# Design review: a minibinder against bacterial acyl carrier protein

The starting design was a 91-residue minibinder, modelled with two helices lying against a largely helical, acidic face of bacterial acyl carrier protein. All structures and binding effects described here were computed rather than measured.

Target sequence: MNHERVFMLNKIKSAIAKQLSLDVSEVHDDSLIIDDLGADSLDAVELLMELEDQFGVSIPDEDVSELKTVLDIDHYIELKRNENRGNL

Starting binder sequence: SPEERDRRRRLKRADAFLFQYGLSLRRRLKEAARRFPRERVEEAVRRGVRALRETMAEVDRTDPDDEDIDRLEAELERLVDQVLREVFGDQ

The predicted pose of the binder on its target:
């Protein structure tokens, strides 16, 4: 993972920790947002809105089920950022 | 116990509706963000999420039966509409 990717992953972890009132050290790449980090359904909705706002991406409702772990979110945001750059 | 399992099932149904209408609120706020100042959109987020959380707290406190939960969908739709009108209806 290059410098930009590590920076973005750390920003994502910080956003998740803030929204869920966790210490960032509790947020691991393979942490399940709901089962491991204890997010309820409205926490998940708020987190989606925060991620969209902070990272300038749009997450359609049909893609939400793909976002189970911290790393799922990281990969998704990177994919959407590449699409915004016009890669297809 | 069977009673506790059934209560957990009903709460899970109610939570699923809250998630559905949380996503609906999110979609409508994304549209509003194109037309309204960020501060108004942030106010609508806070009020909308608070209203949905208050609804879940009421569901948990009153332990509604399945028929009450079936009617919850219409209540949540009206609640989302009300929040949006209260914040943006003066624009």
């Amino acid at each position: 993972m290059n410098h930009e990717r590590v920076f973005m992953l750390n920003k994502i972890k910080s956003a998740i920790a803030k929204q869920l009132s966790l210490d960032v050290s509790e947020v691991h790449d393979d942490s399940l947002i709901i089962d491991d980090l204890g997010a309820d359904s409205l926490d998940a909705v708020e987190l989606l809105m925060e991620l969209e706002d902070q990272f300038g991406v749009s997450i359609p409702d049909e893609d939400v089920s793909e976002l189970k772990t911290v790393l799922d979110i990281d990969h998704y945001i990177e994919l959407k950022r590449n699409e915004n750059r016009g890669n297809l | 116990s069977p009673e506790e399992r059934d209560r957990r099932r009903r709460l899970k149904r109610a939570d699923a509706f809250l998630f559905q209408y949380g996503l609906s609120l999110r979609r409508r706020l994304k549209e509003a963000a194109r037309r309204f100042p960020r501060e108004r959109v942030e106010e609508a987020v806070r009020r909308g999420v608070r209203a949905l959380r208050e609804t879940m707290a009421e569901v948990d406190r009153t332990d509604p039966d399945d028929e009450d939960i079936d009617r919850l969908e219409a209540e949540l739709e009206r609640l989302v509409d009300q929040v949006l009108r209260e914040v943006f209806g003066d624009q």

On binder helix 1, D15 hydrogen-bonded to target S41, and F19 rested on target S41 and V45. Binder L23, R26, R27 and K30 met the stretch from target L48 to D61. On helix 2, binder V45, V49 and L52 lay against target M49, E46 and L42, respectively. They were flanked by binder R38, paired with target D53, and binder R53, paired with target D40, D43 and E46.

Every swap below is in the binder. Each step was built on and compared with the baseline, meaning the best design up to that point.

## The acidic patches and the surface around target L42

Step 1, R27Y, replaced an arginine that lay against target D61 and formed a salt bridge with it. Per the model, the swap probably impaired recognition of the target. The variant could not be placed reliably, but tyrosine has no positive charge to offer an aspartate, which may explain the cost.

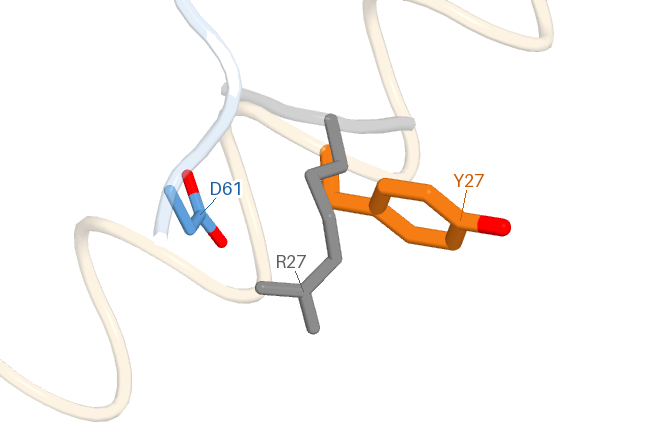
R27Y beside target D61, with the old side chain in gray, the new one in orange and the target in blue. The close-ups each come from a single predicted structure, whose polar contacts are dashed; the description keeps to bonds found in a majority of the models.

In step 2 the binder was altered by R53K, at the arginine that bridged target D40, D43 and E46 and leaned on target L42. Its predicted grip loosened. Lysine kept target L42 and D43 but lost the other bridges, and binder R26 came off target L48. Charge alone seemed insufficient: arginine's broad guanidinium group can span carboxylates that a compact amine cannot.

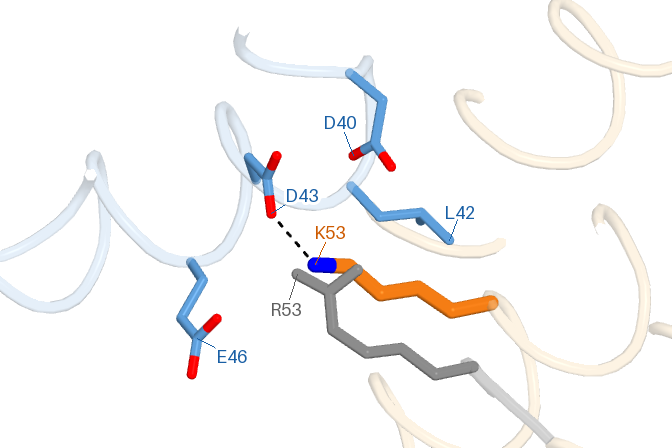
R53K with target D40, L42, D43 and E46.

The R40D variant of step 3 changed a helix 2 residue with no lasting target contact. It was predicted to be the weaker binder. The aspartate made no steady contact either, and the bridge from binder R38 to target D53 disappeared. Reversing a charge may have reduced attraction to the acidic target or distracted the nearby arginine.

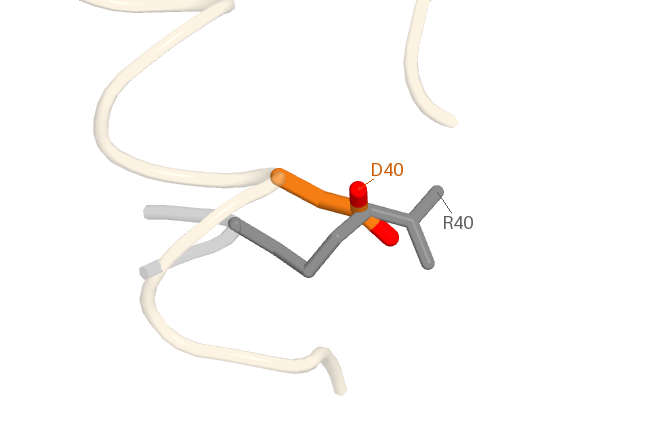
R40D on the binder, with no target residue near enough to draw.

Step 4 assessed G22M, at a helix 1 glycine that only grazed target L42 and V45. Modelled binding was weaker than the baseline's. Methionine settled against both residues and binder L18 reached target L42, while binder R27 lost its packing against target D61. The added bulk may have shifted the helix, gaining local contact at the expense of overall fit.

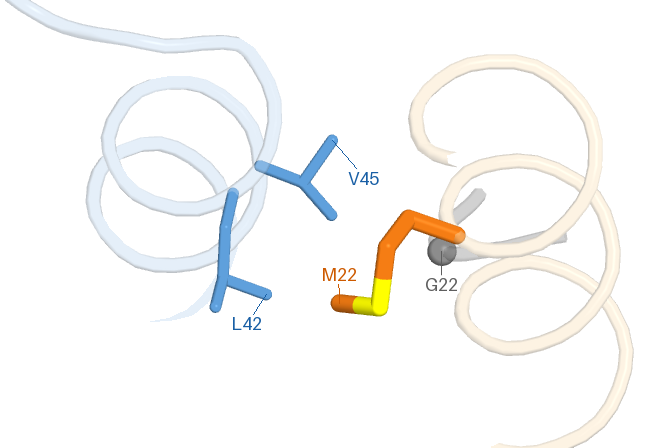
G22M with target L42 and V45.

Step 5, R53Y, returned to the arginine among target D40, L42, D43 and E46. According to the model, recognition was probably much impaired. No dependable bound structure emerged; a neutral ring was presumably a poor substitute for a cation in this acidic cluster.

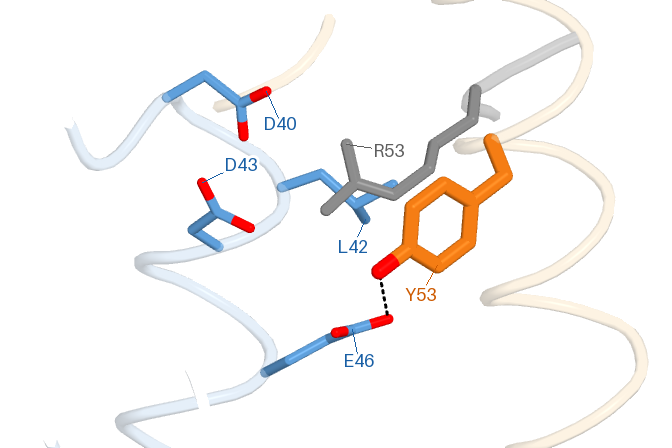
R53Y with target D40, L42, D43 and E46.

In step 6, L52V shortened the leucine that rested on target L42. The computed grip loosened greatly. The variant's placement was uncertain, but valine has less reach than leucine and is less at home in a helix, and either could have mattered.

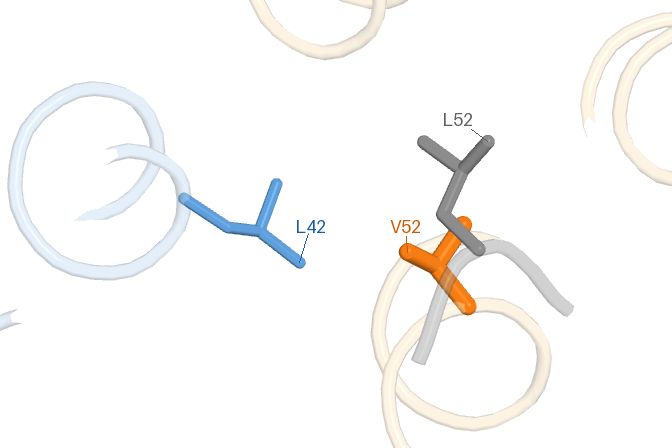
L52V beside target L42.

## Helix 1 and its neighbours, from target S41 to D61

Step 7 built K30L+V49S. Binder K30 had lain against target E52, forming a salt bridge to it and a hydrogen bond to target S58, while binder V49 had touched target E46. The variant was predicted to be a far weaker binder and had no trustworthy docked arrangement. Losing either the lysine's polar links or the valine's nonpolar surface could have been responsible.

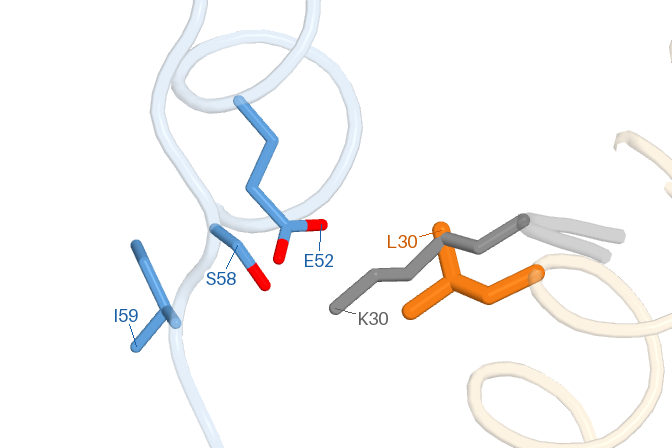
K30L with target E52, S58 and I59.

Step 8 assessed R26H+V49K. Binder R26 had covered target L48 and M49, bridged target E52 and D61, and hydrogen-bonded to the backbone of target I59; binder V49 had met target E46. Predicted binding fell far below the baseline's, and the new contacts could not be established. Histidine, short and mostly neutral, probably could not do the arginine's work, though the lysine may also have contributed.

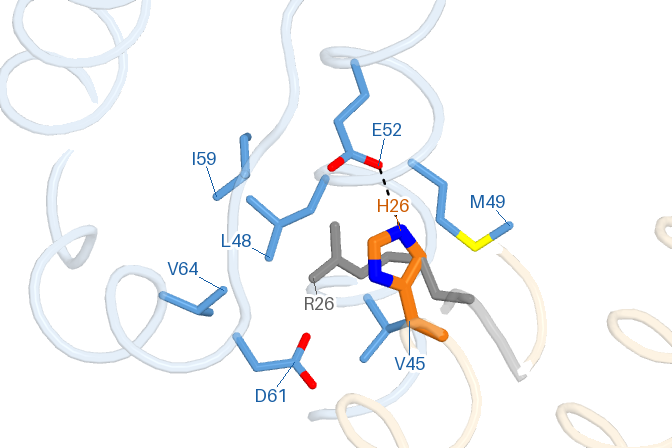
R26H with target V45, L48, M49, E52, I59, D61 and V64.

Step 9, D15K+L52Y, replaced the aspartate bonded to target S41 and the leucine against target L42. Per the model, the pair probably impaired recognition severely. The complex was too uncertain to interpret. A lost hydrogen bond and crowding by tyrosine were both plausible causes, and this step could not separate them.

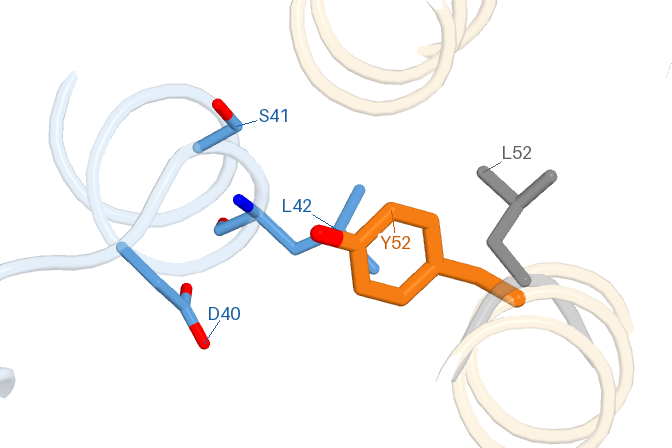
L52Y with target D40, S41 and L42, the variant overlaid on the earlier design's pose.

In step 10, F19Y added a hydroxyl to the ring lying on target S41 and V45. The binder's expected grip loosened. Tyrosine touched the same residues, so the contacts did not explain the result. Partly burying a polar group was one possible cost.

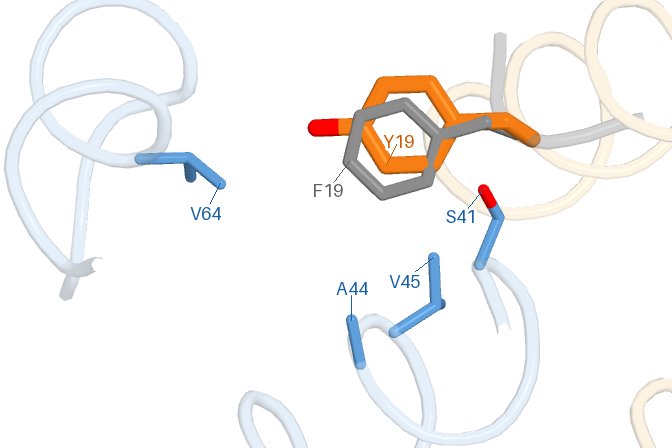
F19Y with target S41, A44, V45 and V64.

Step 11 built R26K, again changing the arginine that reached target L48, M49, E52, I59 and D61. This was predicted to be the stronger binder, and it replaced the starting design as the baseline. Lysine gave up the bridge to target D61, kept the other interactions and added packing against target E52.

Its neighbours adjusted too. Binder L25 gained target M49 as binder V45 drew away from it. Binder K30 exchanged its bridge to target E52 and hydrogen bond to target S58 for a bond to the target V57 backbone and packing on S58. A slimmer, still positive side chain may have let this region seat better.

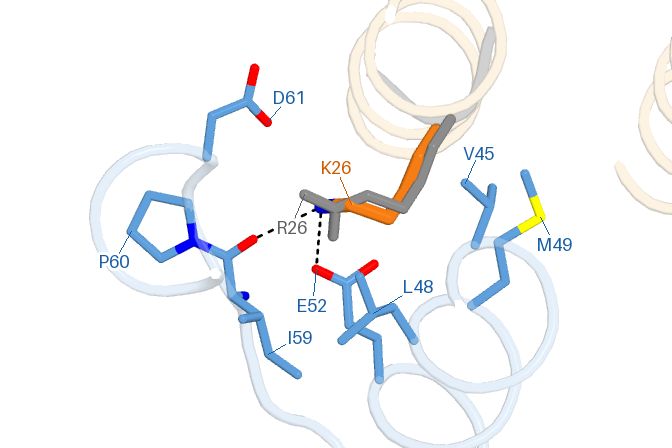
R26K with target V45, L48, M49, E52, I59, P60 and D61.

## Around target E46 and M49, and a binder loop

Step 12 assessed V45M+V49S with R26K in place. In that baseline, binder V45 only brushed target M49, while binder V49 lay on target E46 and M49. Computed binding was weaker than the baseline's. The new methionine reached target M49, but serine scarcely met target L42 and E46.

Elsewhere, binder L25 left target M49, binder L23 gained target V45, and binder K30 traded packing on target S58 for a bridge to target E52. Lost bulk at binder position 49 was a plausible cause, although neither swap was tested alone.

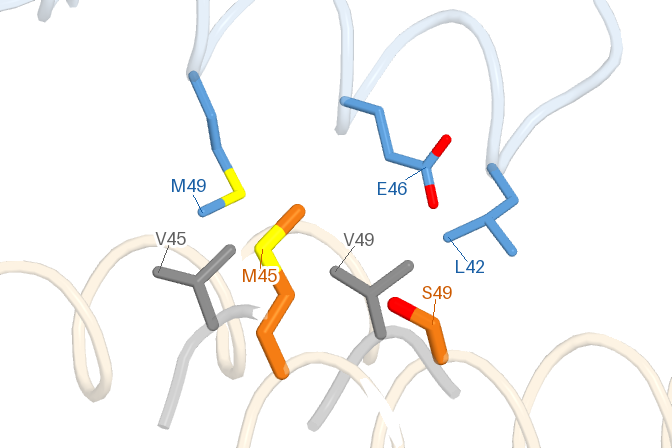
V45M+V49S with target L42, E46 and M49.

Step 13, D65T, changed a loop residue that had no persistent contact with the target. Per the model, it probably enhanced recognition, and it was carried forward with R26K. Threonine also stayed clear of the target. Binder V45 regained target M49, while binder V49 lost it and binder M56 lost target D40 and L42. These shifts did not readily explain the gain; removing a negative charge may have eased long-range repulsion.

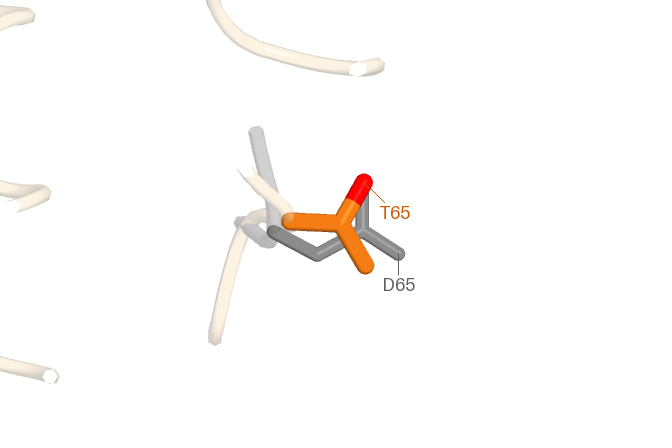
D65T, with the old binder overlaid on the new pose and no target residue near enough to draw.

In step 14 the binder was altered by G22F, where glycine now lightly touched target V45 and M49. Its predicted grip loosened sharply, and no reliable placement was found. Together with G22M, this suggested that helix 1 passed too close to the target here to accept a large side chain.

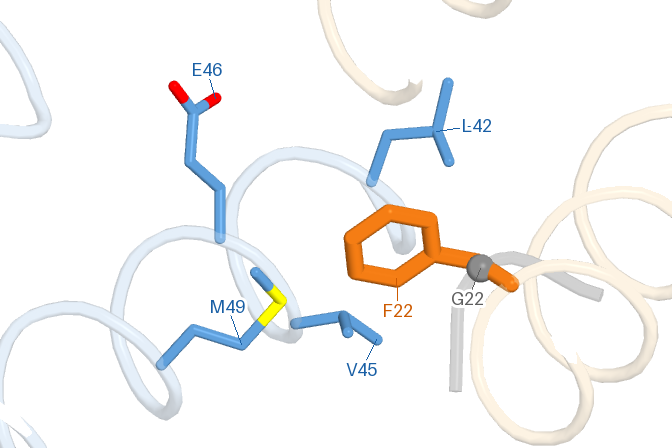
G22F with target L42, V45, E46 and M49.

Step 15 built R53M, replacing the arginine that still bridged target D40, D43 and E46 beside target L42. It was modelled as a much weaker binder, with no settled binding geometry. Methionine is long and flexible but uncharged, so the result again pointed to the salt bridges.

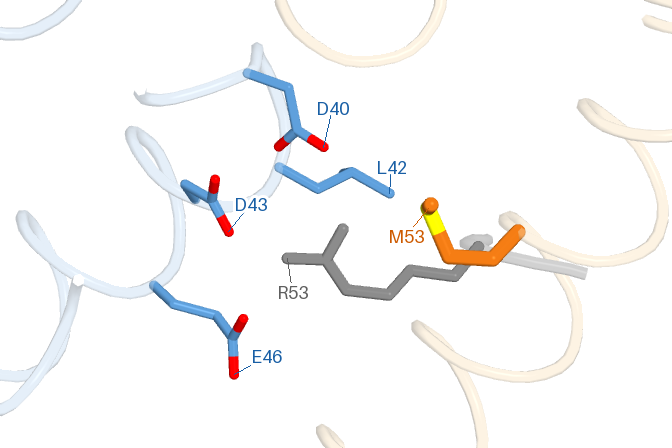
R53M with target D40, L42, D43 and E46, the variant overlaid on the earlier design's pose.

Step 16 assessed V45K+V49I, at valines that touched target M49 and E46, respectively. Predicted binding was stronger than the baseline's, and both swaps were kept. Lysine held on to target M49, isoleucine covered both E46 and M49, and binder M56 returned to target D40 and L42. Isoleucine may have filled the space better, while lysine added favorable charge without forming a salt bridge. Neither could be credited separately.

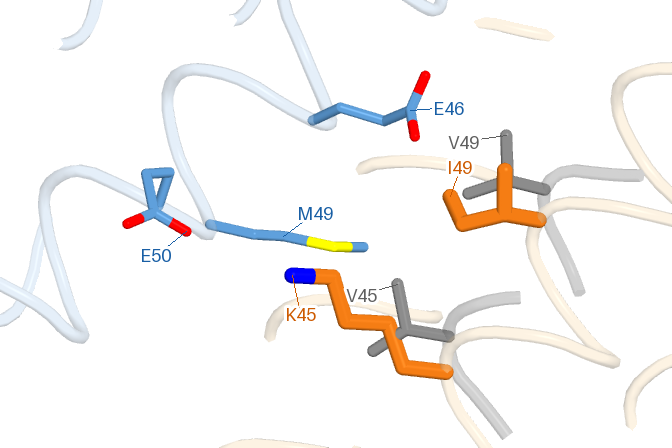
V45K+V49I with target E46, M49 and E50.

## The flanks at target D40–V45 and D53

Step 17, F19N+R38M, replaced the ring that now lay on target S41, V45 and V64, along with the arginine paired with target D53. The model indicated that recognition was probably impaired. Asparagine only skimmed target S41 and V45, and methionine found no steady partner. Binder L23 gained target V45, but binder E42 ended up near the like-charged target D53. Reduced packing and poorer charge pairing could each have contributed.

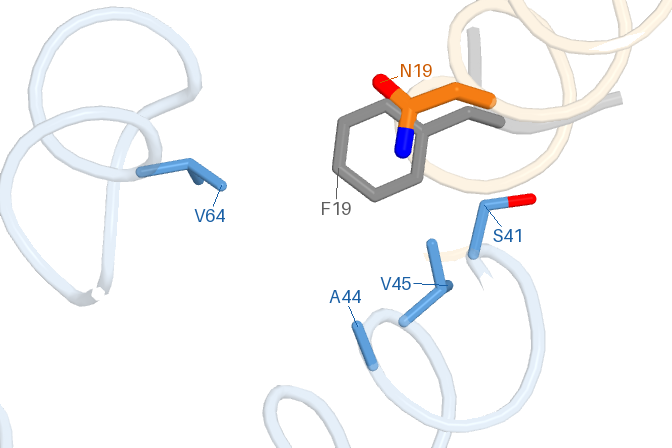
F19N with target S41, A44, V45 and V64.

In step 18 the binder was altered by L52F+R53Y. Both old residues had touched target L42, and the arginine had bridged target D40, D43 and E46. The computed grip loosened greatly. Both rings met target L42, and tyrosine hydrogen-bonded to target D40 and D43, but the salt bridges were gone.

Binder L18 gained target D40 and L42, and binder Y21 also reached L42. Meanwhile binder L25 lost target M49, and binder K26 lost its packing on target L48 and E52. R53Y alone had been very costly in an earlier baseline, so it could account for the result, leaving the effect of L52F unknown.

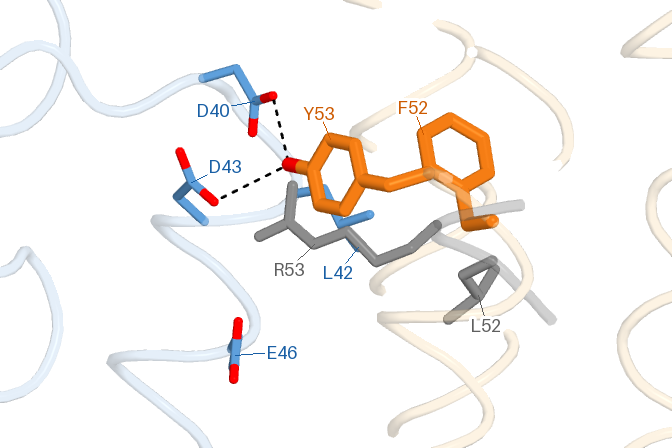
L52F+R53Y with target D40, L42, D43 and E46.

## The whole interface

The best design overall was that of step 16, carrying R26K+V45K+V49I+D65T. Its predicted binding was far better than the starting design's, and its interface was modelled with confidence.

Final binder sequence: SPEERDRRRRLKRADAFLFQYGLSLKRRLKEAARRFPRERVEEAKRRGIRALRETMAEVDRTDPTDEDIDRLEAELERLVDQVLREVFGDQ

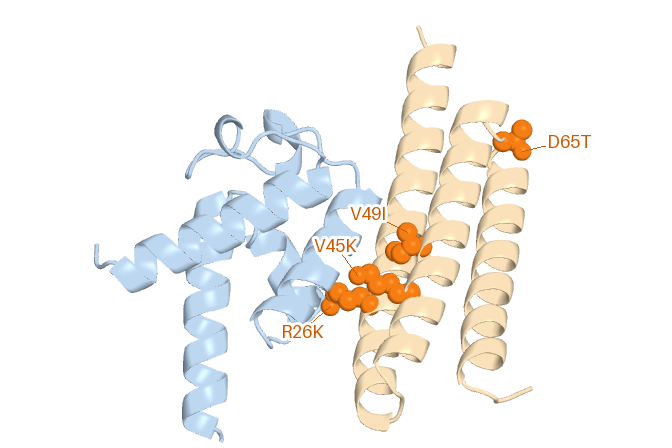
The final complex, with the target in pale blue, the binder in pale orange and the side chains that differ from the start as orange spheres.

The predictions favored a binder that covered target L42, V45 and M49 with closely fitting side chains and met the surrounding acids with positive charge. Binder position 53 called for arginine against target D40, D43 and E46: lysine was worse, and neutral replacements were far worse. Binder position 26 instead favored lysine, lying across target L48 and M49 to reach E52 and the I59 backbone. Binder R27 was preferred to tyrosine opposite target D61.

Among the binder's nonpolar positions, the predictions favored phenylalanine over tyrosine at 19, leucine over valine at 52, and glycine over bulky residues at 22. Binder K45 and I49 were favored as a pair around target M49. Binder D15, K30 and R38 supplied polar contacts that seemed worth keeping, though each was changed only alongside another swap.

The changes to avoid, on these predictions, were bulk at binder position 22, loss of the arginine at 53, a shorter side chain at 52 and added negative charge. The results at binder positions 40 and 65 suggested that charge mattered even where a residue made no steady contact with the target.